The target is an N4 Gp49/Sf6 Gp66 family protein from Hyphomicrobiales.

Target sequence: MVDGTDLARAHASADETKLETELQAKGLTAPRLTPDLIDACIVSEAYHVFPGTTLTVCALTLRNGFIVTGTSAAASPENFDRSIGEQIARKNAREQIWAFEGYLLRERLSAAQAEARGQDDAVRVA

Starting minibinder: MTFSEIADKVFEQYPKPEDPQEAAVQVTLLYAAQNSGNPAQRRIAAERLKELEKQGKAKDFFRR

This is the structural model for those sequences.
């Protein structure tokens, strides 16, 4: 039997390929967020498990210097696993990046378009 | 300070297990206030910490 990694990869690839094809067919090829771009925004990771608890906090530092955090907790101590707790906390912190980087990407595209029209950034900032 | 050093400092001030999520909030805010490369995030985190201190939920991390 093909393992779950192959099935998950196939489903993700098929969904992304279909959407990309529709975007290209409609001429909607402007830069956009992808899972790879989100992961490339992360420059460091830090974790902490609070002693005597199942609470894990993850802090991700982004390329632009912003910090996002996420947490995880097991319902009972018997089910706690440090690695799983870190993975869940990281996943939750990473979900913050989707919303935040989407906003920043749109801000960067707006600034790049203004600069392409010959506007001086110093005039806009001052 | 590293994330672990900040977390240890906050947890020393919140040794009761019943408040680990409050400790997580304080670690997050203190870490962002000291380490974020975004000035607005640093300012907002520091302001939130001062508010928690006024509410009696956090010790003054900036008085030493």
């Amino acid at each position: 039997m093909v393992d779950g990694t192959d099935l998950a990869r196939a489903h993700a690839s098929a969904d992304e390929t279909k959407l990309e094809t529709e975007l290209q067919a409609k001429g909607l090829t402007a830069p956009r967020l992808t899972p790879d771009l989100i992961d490339a925004c992360i420059v460091s990771e830090a974790y902490h498990v609070f002693p005597g608890t199942t609470l894990t906090v993850c802090a991700l530092t982004l390329r632009n210097g912003f910090i996002v955090t996420g947490t995880s907790a097991a319902a009972s101590p018997e089910n706690f696993d440090r690695s799983i707790g870190e993975q869940i906390a990281r996943k939750n912190a990473r979900e913050q990046i989707w919303a935040f980087e989407g906003y920043l990407l749109r801000e960067r595209l707006s600034a790049a378009q203004a600069e392409a029209r010959g506007q001086d950034d110093a005039v806009r900032v001052a | 300070m590293t994330f672990s050093e900040i977390a240890d400092k906050v947890f020393e001030q919140y040794p009761k297990p019943e408040d680990p999520q409050e400790a997580a909030v304080q670690v997050t805010l203190l870490y962002a206030a000291q380490n974020s490369g975004n000035p607005a995030q640093r300012r907002i985190a520091a302001e939130r910490l001062k508010e928690l201190e006024k509410q009696g939920k956090a010790k003054d991390f900036f008085r030493r």

All structures and binding effects here are computed predictions, not experimental measurements.

## Mutant 1: Asn38Ser

Problem: The binder's loop residue Asn38 rests against target Phe66. What does the shorter serine do?

Solution: The mutant is predicted to bind much more weakly, with no reliable docked position. Both side chains are small and polar, and the contacts do not explain so large an effect. The starting design remains the template, the best so far and the basis of the next mutant.

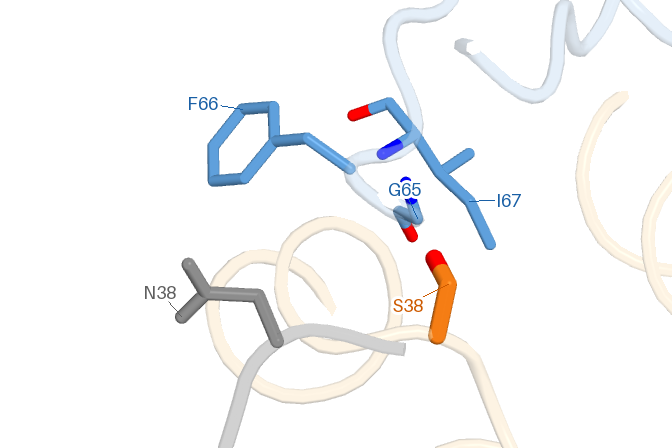
Asn38Ser overlaid on the earlier pose near target Phe66, with the old side chain gray, the new one orange and target residues blue. Only one of the repeated predictions is pictured each time, with dashes for its possible hydrogen bonds; the description keeps to bonds found in a majority of the models.

## Mutant 2: Ala23Leu/Val27Thr

Problem: Ala23 and Val27, in the binder's second helix, both lie against target Phe50. What if one grows and the other turns polar?

Solution: The modelled interaction gets far weaker, and its geometry becomes uncertain. Leucine may crowd the ring, or threonine's hydroxyl may suit it poorly. Neither substitution is kept.

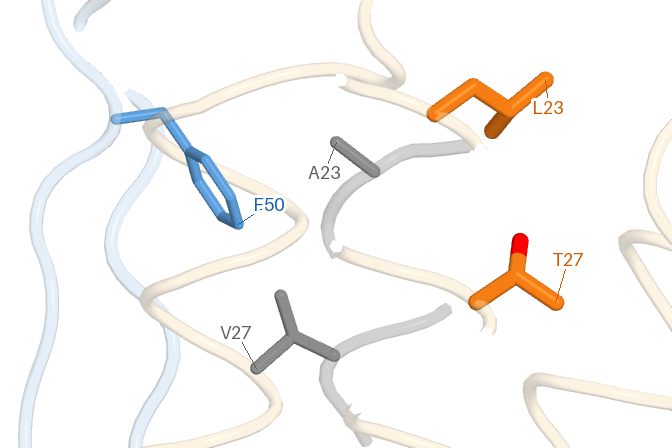
Ala23Leu/Val27Thr overlaid on the earlier pose beside target Phe50.

## Mutant 3: Ala32Ile

Problem: Binder Ala32, also in helix 2, only grazes target Ile67. How does a larger, branched side chain fare?

Solution: It is predicted to bind more tightly, and this mutant becomes the template. Ile32 now packs against target Ile67, probably burying hydrophobic surface that alanine could hardly reach.

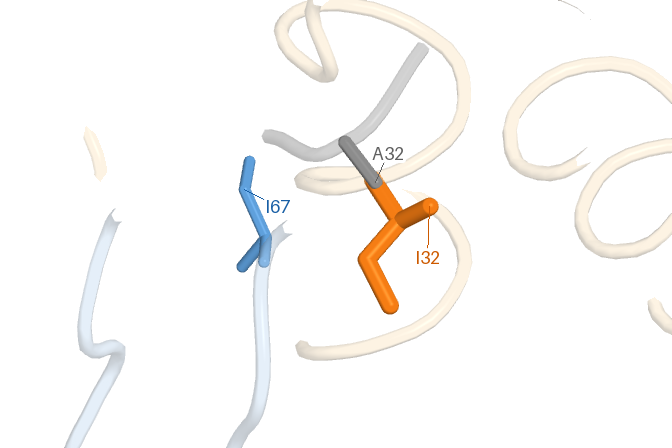
Ala32Ile beside target Ile67.

## Mutant 4: Phe11Glu/Pro20Ala

Problem: Binder Phe11, in helix 1, touches target Phe50 and Pro51, while Pro20, in helix 2, touches target Leu55. What follows from replacing both rings?

Solution: Predicted binding is much tighter, and both substitutions enter the template. Glu11 keeps the old contacts and also packs against and hydrogen-bonds to target His48. Ala20 meets target Phe50, and binder Pro17 gains contact with target Gly52. The new hydrogen bond and a closer fit to this target loop may both contribute.

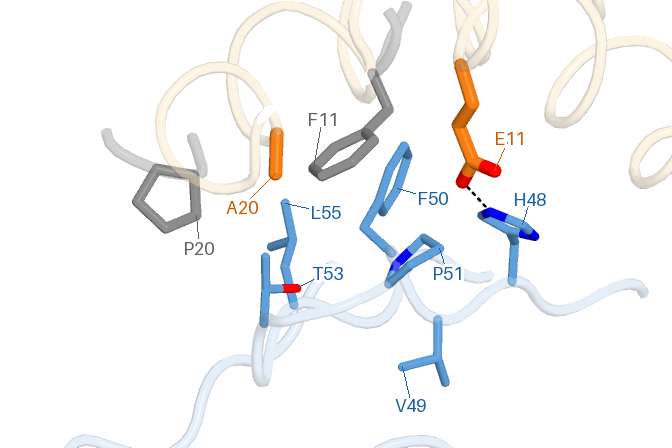
Phe11Glu/Pro20Ala with target His48, Phe50, Pro51 and Leu55.

## Mutant 5: Phe3Thr/Ser36Trp/Gln41Met

Problem: Binder Phe3, in helix 1, covers target Ala46, Tyr47, His48, Val57 and Ala59. Loop residue Ser36 touches target Ile67, and Gln41, in helix 3, touches target Phe66 and hydrogen-bonds to the Ile67 backbone. What happens when all three change?

Solution: The mutant is predicted to bind far worse, finds no dependable pose and is dropped. Threonine offers less hydrophobic surface, tryptophan may not fit, and methionine lacks glutamine's hydrogen-bonding amide. Any of these could be responsible.

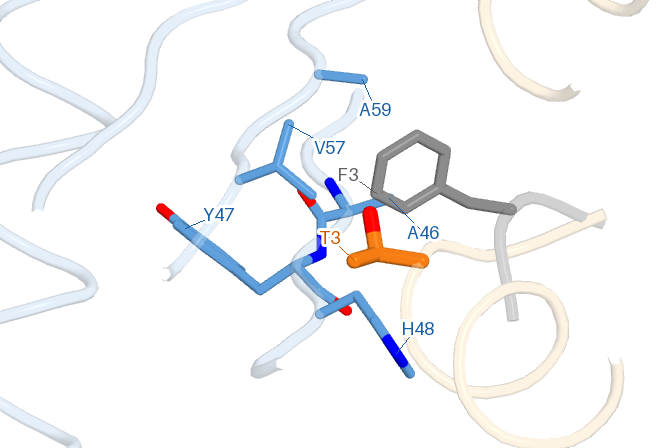
Phe3Thr overlaid on the earlier pose near target Ala46, Tyr47, His48, Val57 and Ala59.

## Mutant 6: Ala7Ile/Ile44Ala

Problem: Binder Ala7, in helix 1, touches target His48; Ile44, in helix 3, has no lasting target contact. Does exchanging their side chains matter?

Solution: Predicted binding is about the same, so the template stands. Ile7 touches His48 while binder Phe3 stops doing so, perhaps trading one contact for another. Ala44 stays clear of the target.

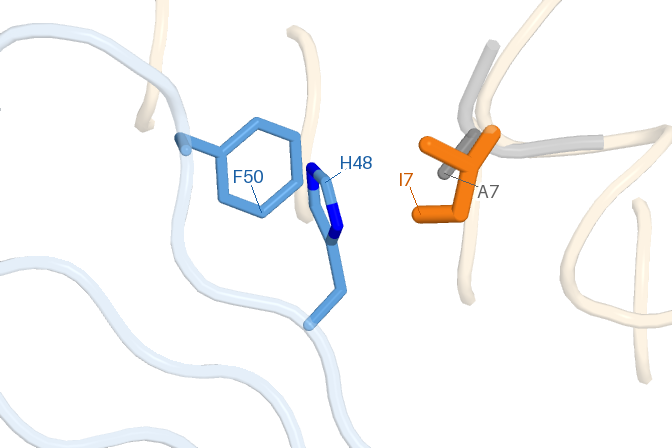
Ala7Ile near target His48 and Phe50.

## Mutant 7: Gln26Val/Thr28Ser/Phe61Tyr

Problem: In the binder's second helix, Thr28 touches target Thr69. Neither nearby Gln26 nor loop residue Phe61 contacts the target steadily. What do these three substitutions do?

Solution: The modelled interaction gets weaker, and none is kept. Ser28 still touches Thr69 and the other two remain uninvolved, but binder Pro17 loses target Gly52. Threonine's missing methyl may matter, as may an indirect shift in the binder.

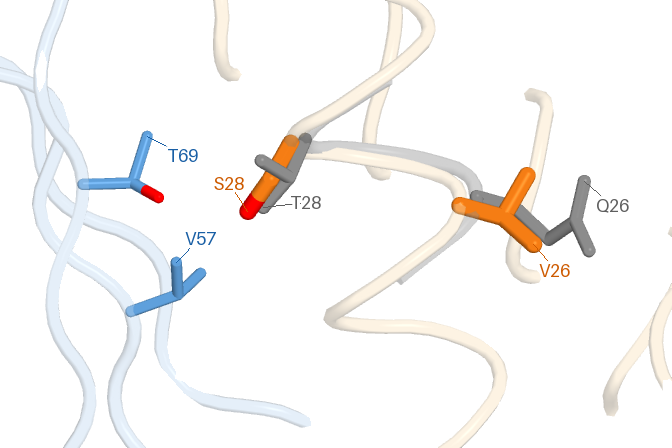
Thr28Ser/Gln26Val with target Val57 and Thr69.

## Mutant 8: Phe3Leu

Problem: Binder Phe3 spans the target strands at Ala46 to His48, Val57 and Ala59. How does a nonaromatic hydrophobic residue compare?

Solution: Predicted binding hardly changes, and the template keeps Phe3. Leu3 holds Ala46, Tyr47 and His48 but gives up Val57 and Ala59. Binder Glu11 stops packing against target His48, while binder Ser4 gains a hydrogen bond to it, possibly in compensation. An aromatic ring seems dispensable here.

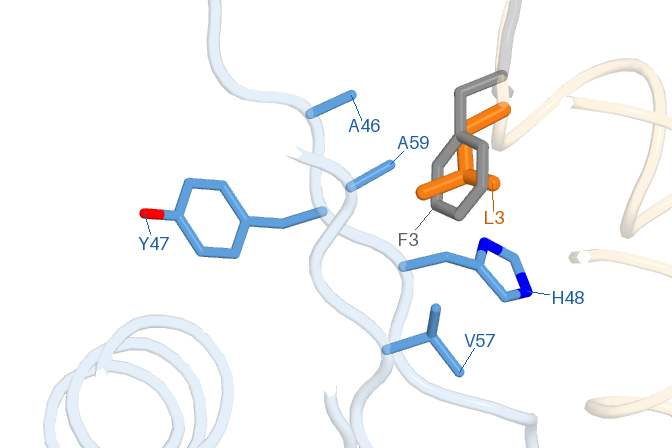
Phe3Leu with target Ala46, Tyr47, His48, Val57 and Ala59.

## Mutant 9: Ala20Pro/Asn38Phe

Problem: Binder Ala20 touches target Phe50, and binder Asn38 touches target Phe66. What comes of restoring proline and adding an aromatic ring?

Solution: This pair is predicted to bind much worse and is discarded. Phe38 reaches target Asn64 and Gly65 as well as Phe66, so broader contact is no guarantee of improvement. Pro20 meets target Thr53 instead of Phe50, and binder Pro17 loses target Gly52. Proline may spoil the fit to that loop, though phenylalanine could share the blame.

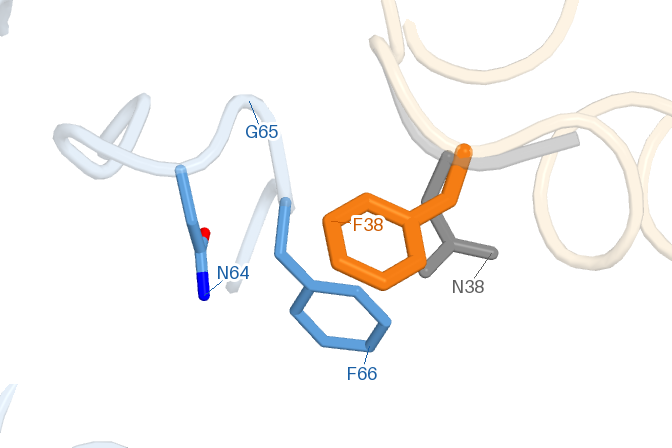
Asn38Phe with target Asn64, Gly65 and Phe66.

## Mutant 10: Glu11Arg/Pro17Ala

Problem: Binder Glu11 hydrogen-bonds to target His48 and packs against it, Phe50 and Pro51. Binder Pro17, in a loop, touches target Gly52. What do a charge reversal and a smaller loop residue bring?

Solution: The mutant is predicted to bind more weakly, leaving the template unchanged. Arg11 keeps Phe50 and Pro51 but loses His48, and Ala17 only brushes target Gly52 and Thr53. Arginine cannot accept a hydrogen bond as glutamate can, which may explain part of the decline.

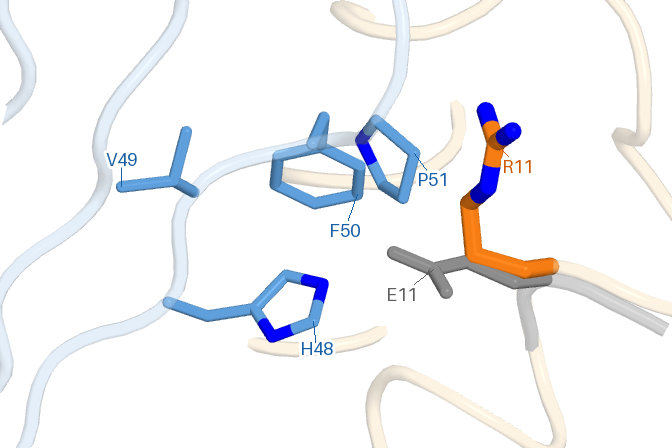
Glu11Arg with target His48, Phe50 and Pro51.

## Mutant 11: Tyr31His/Ile32Ala/Asn38Thr

Problem: Binder Tyr31, in helix 2, touches target Ala59 and Ile67. Binder Ile32 also touches Ile67, and Asn38 touches target Phe66. What is the effect of changing all three?

Solution: The modelled interaction gets much weaker, and the mutant is set aside. His31 loses Ala59 and Ala32 scarcely reaches Ile67, although Thr38 keeps Phe66 and binder Gln41 adds packing against Ile67. Thinner hydrophobic cover is a likely cause, consistent with mutant 3.

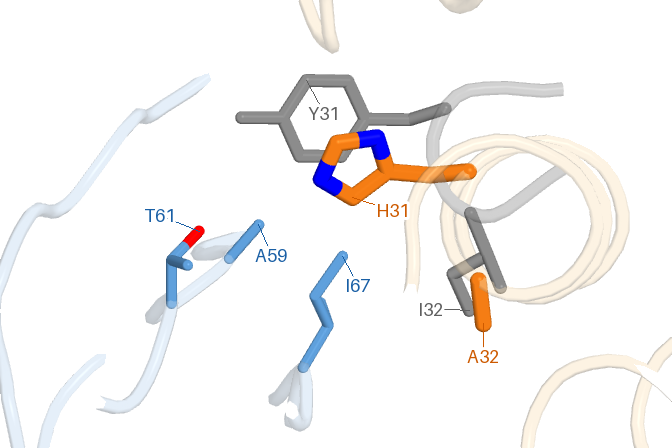
Tyr31His/Ile32Ala with target Ala59, Thr61 and Ile67.

## Mutant 12: Ser4Leu

Problem: Binder Ser4, in helix 1, skims target Tyr47. What does leucine do here?

Solution: Predicted binding stays level, and Ser4 remains. Leu4 merely skims target His48 instead, so its extra hydrophobic surface probably goes unburied.

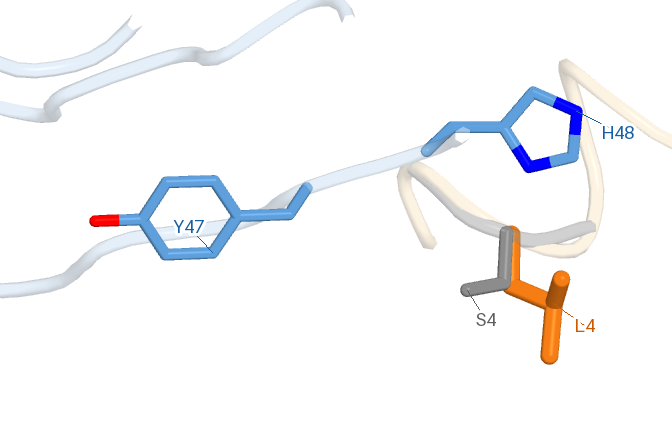
Ser4Leu near target Tyr47 and His48.

## Mutant 13: Phe3Asn/Ala20His

Problem: Binder Phe3 covers the target patch around Tyr47 and Val57, and Ala20 adjoins target Phe50. How do polar replacements fare?

Solution: They are predicted to bind far more weakly, without a trustworthy pose, and are not kept. Asparagine probably suits the largely hydrophobic patch poorly, and histidine may crowd Phe50.

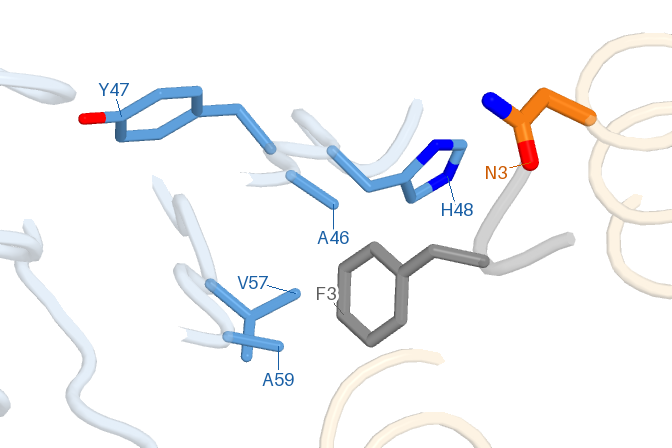
Phe3Asn overlaid on the earlier pose near target Tyr47, His48 and Val57.

## Mutant 14: Phe3Asn/Gly37Thr

Problem: Binder Gly37, in a loop, makes a backbone-to-backbone hydrogen bond with target Gly65. What if it becomes threonine while Phe3, on the target's Tyr47 patch, again becomes asparagine?

Solution: Predicted binding is again far worse and the docking uncertain, so the template holds. Polar position 3 is a recurring suspect, though never tested alone. Threonine may also resist a backbone shape that glycine adopts easily.

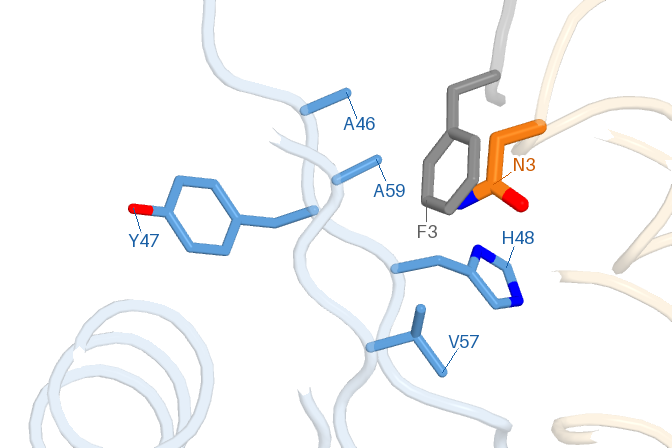
Phe3Asn with target Ala46, Tyr47, His48, Val57 and Ala59.

## Mutant 15: Ala7Ile/Asn38Ser/Asp60Arg

Problem: Binder Ala7 touches target His48, Asn38 touches target Phe66, and loop residue Asp60 has no steady target partner. How do two familiar substitutions behave alongside a charge reversal?

Solution: The mutant is predicted to bind better and becomes the template. Ile7 and Ser38 keep their predecessors' partners, and Arg60 gains none. Binder Phe3 and Glu11 stop packing against His48, and Glu11 also leaves target Phe50. These contacts do not explain the gain, and no single substitution can be credited. Given mutant 1, serine's effect evidently depends on the surrounding sequence.

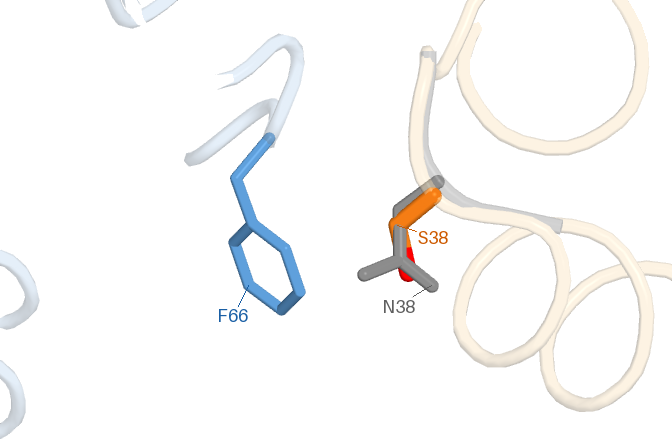
Asn38Ser beside target Phe66.

## Mutant 16: Glu11Phe/Tyr31Phe

Problem: Binder Glu11 hydrogen-bonds to target His48 and touches Pro51, while binder Tyr31 lies on target Ala59 and Ile67. What does phenylalanine do at both positions?

Solution: The modelled interaction becomes far weaker, with no convincing pose, and the pair is dropped. Phe11 cannot make glutamate's hydrogen bond, a plausible cause given mutants 4 and 10. Losing tyrosine's hydroxyl may also count.

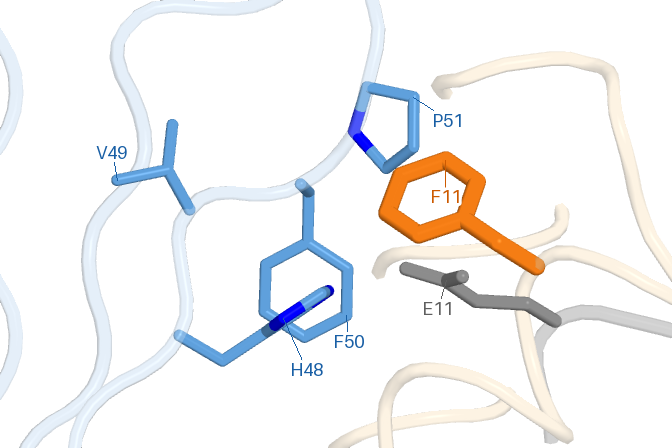
Glu11Phe overlaid on the earlier pose near target His48, Phe50 and Pro51.

## Mutant 17: Asp8Glu

Problem: Binder Asp8, in helix 1, makes no persistent target contact. Does lengthening it matter?

Solution: Predicted binding is essentially unchanged, and the template stays. Glu8 preserves the charge and likewise finds no partner, which probably explains the result.

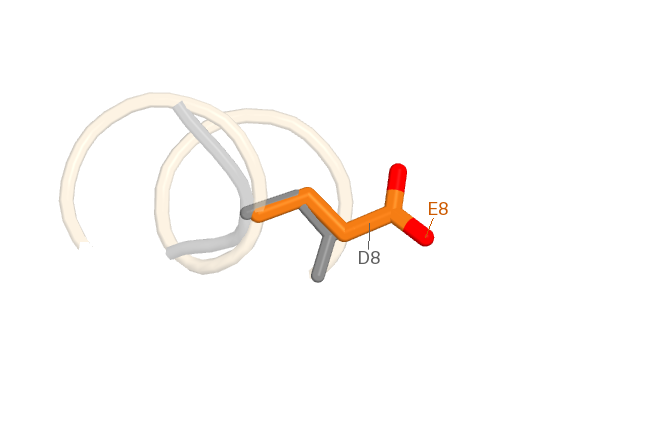
Asp8Glu, with no target residue close enough to show.

## What the predictions favor

The best design is mutant 15, carrying Ala7Ile/Phe11Glu/Pro20Ala/Ala32Ile/Asn38Ser/Asp60Arg. It is predicted to bind much more tightly than the starting design, with a confidently modelled interface.

Final minibinder: MTFSEIIDKVEEQYPKPEDAQEAAVQVTLLYIAQNSGSPAQRRIAAERLKELEKQGKAKRFFRR

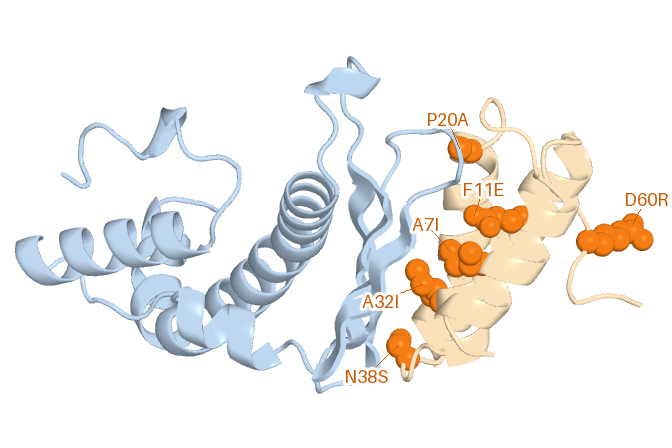
The final complex, with the target pale blue, the binder pale orange and side chains that differ from the start as orange spheres.

The predictions favor hydrophobic cover over the target's strands: phenylalanine or leucine at binder position 3, on the patch around target Tyr47, and Tyr31 with Ile32 over target Ile67. Target His48 appears to suit a hydrogen bond from binder Glu11, with Ile7 alongside. Compact binder residues Ala20, Ala23, Ala24 and Val27 surround target Phe50, while binder Pro17 meets target Gly52 and Thr28 meets target Thr69.

At the target's Gly65 to Ile67 strand, the favored design keeps hydrogen bonds from binder Gly37 and Gln41 to the backbone, plus a small polar residue at position 38 whose best identity depends on context.

The predictions caution against polar residues at binder position 3, replacing Glu11 or Tyr31, shrinking Ile32 and adding bulk beside target Phe50, although these warnings rest largely on combined substitutions. Added hydrophobic bulk seems most useful where it reaches a matching surface, as Ile32 does.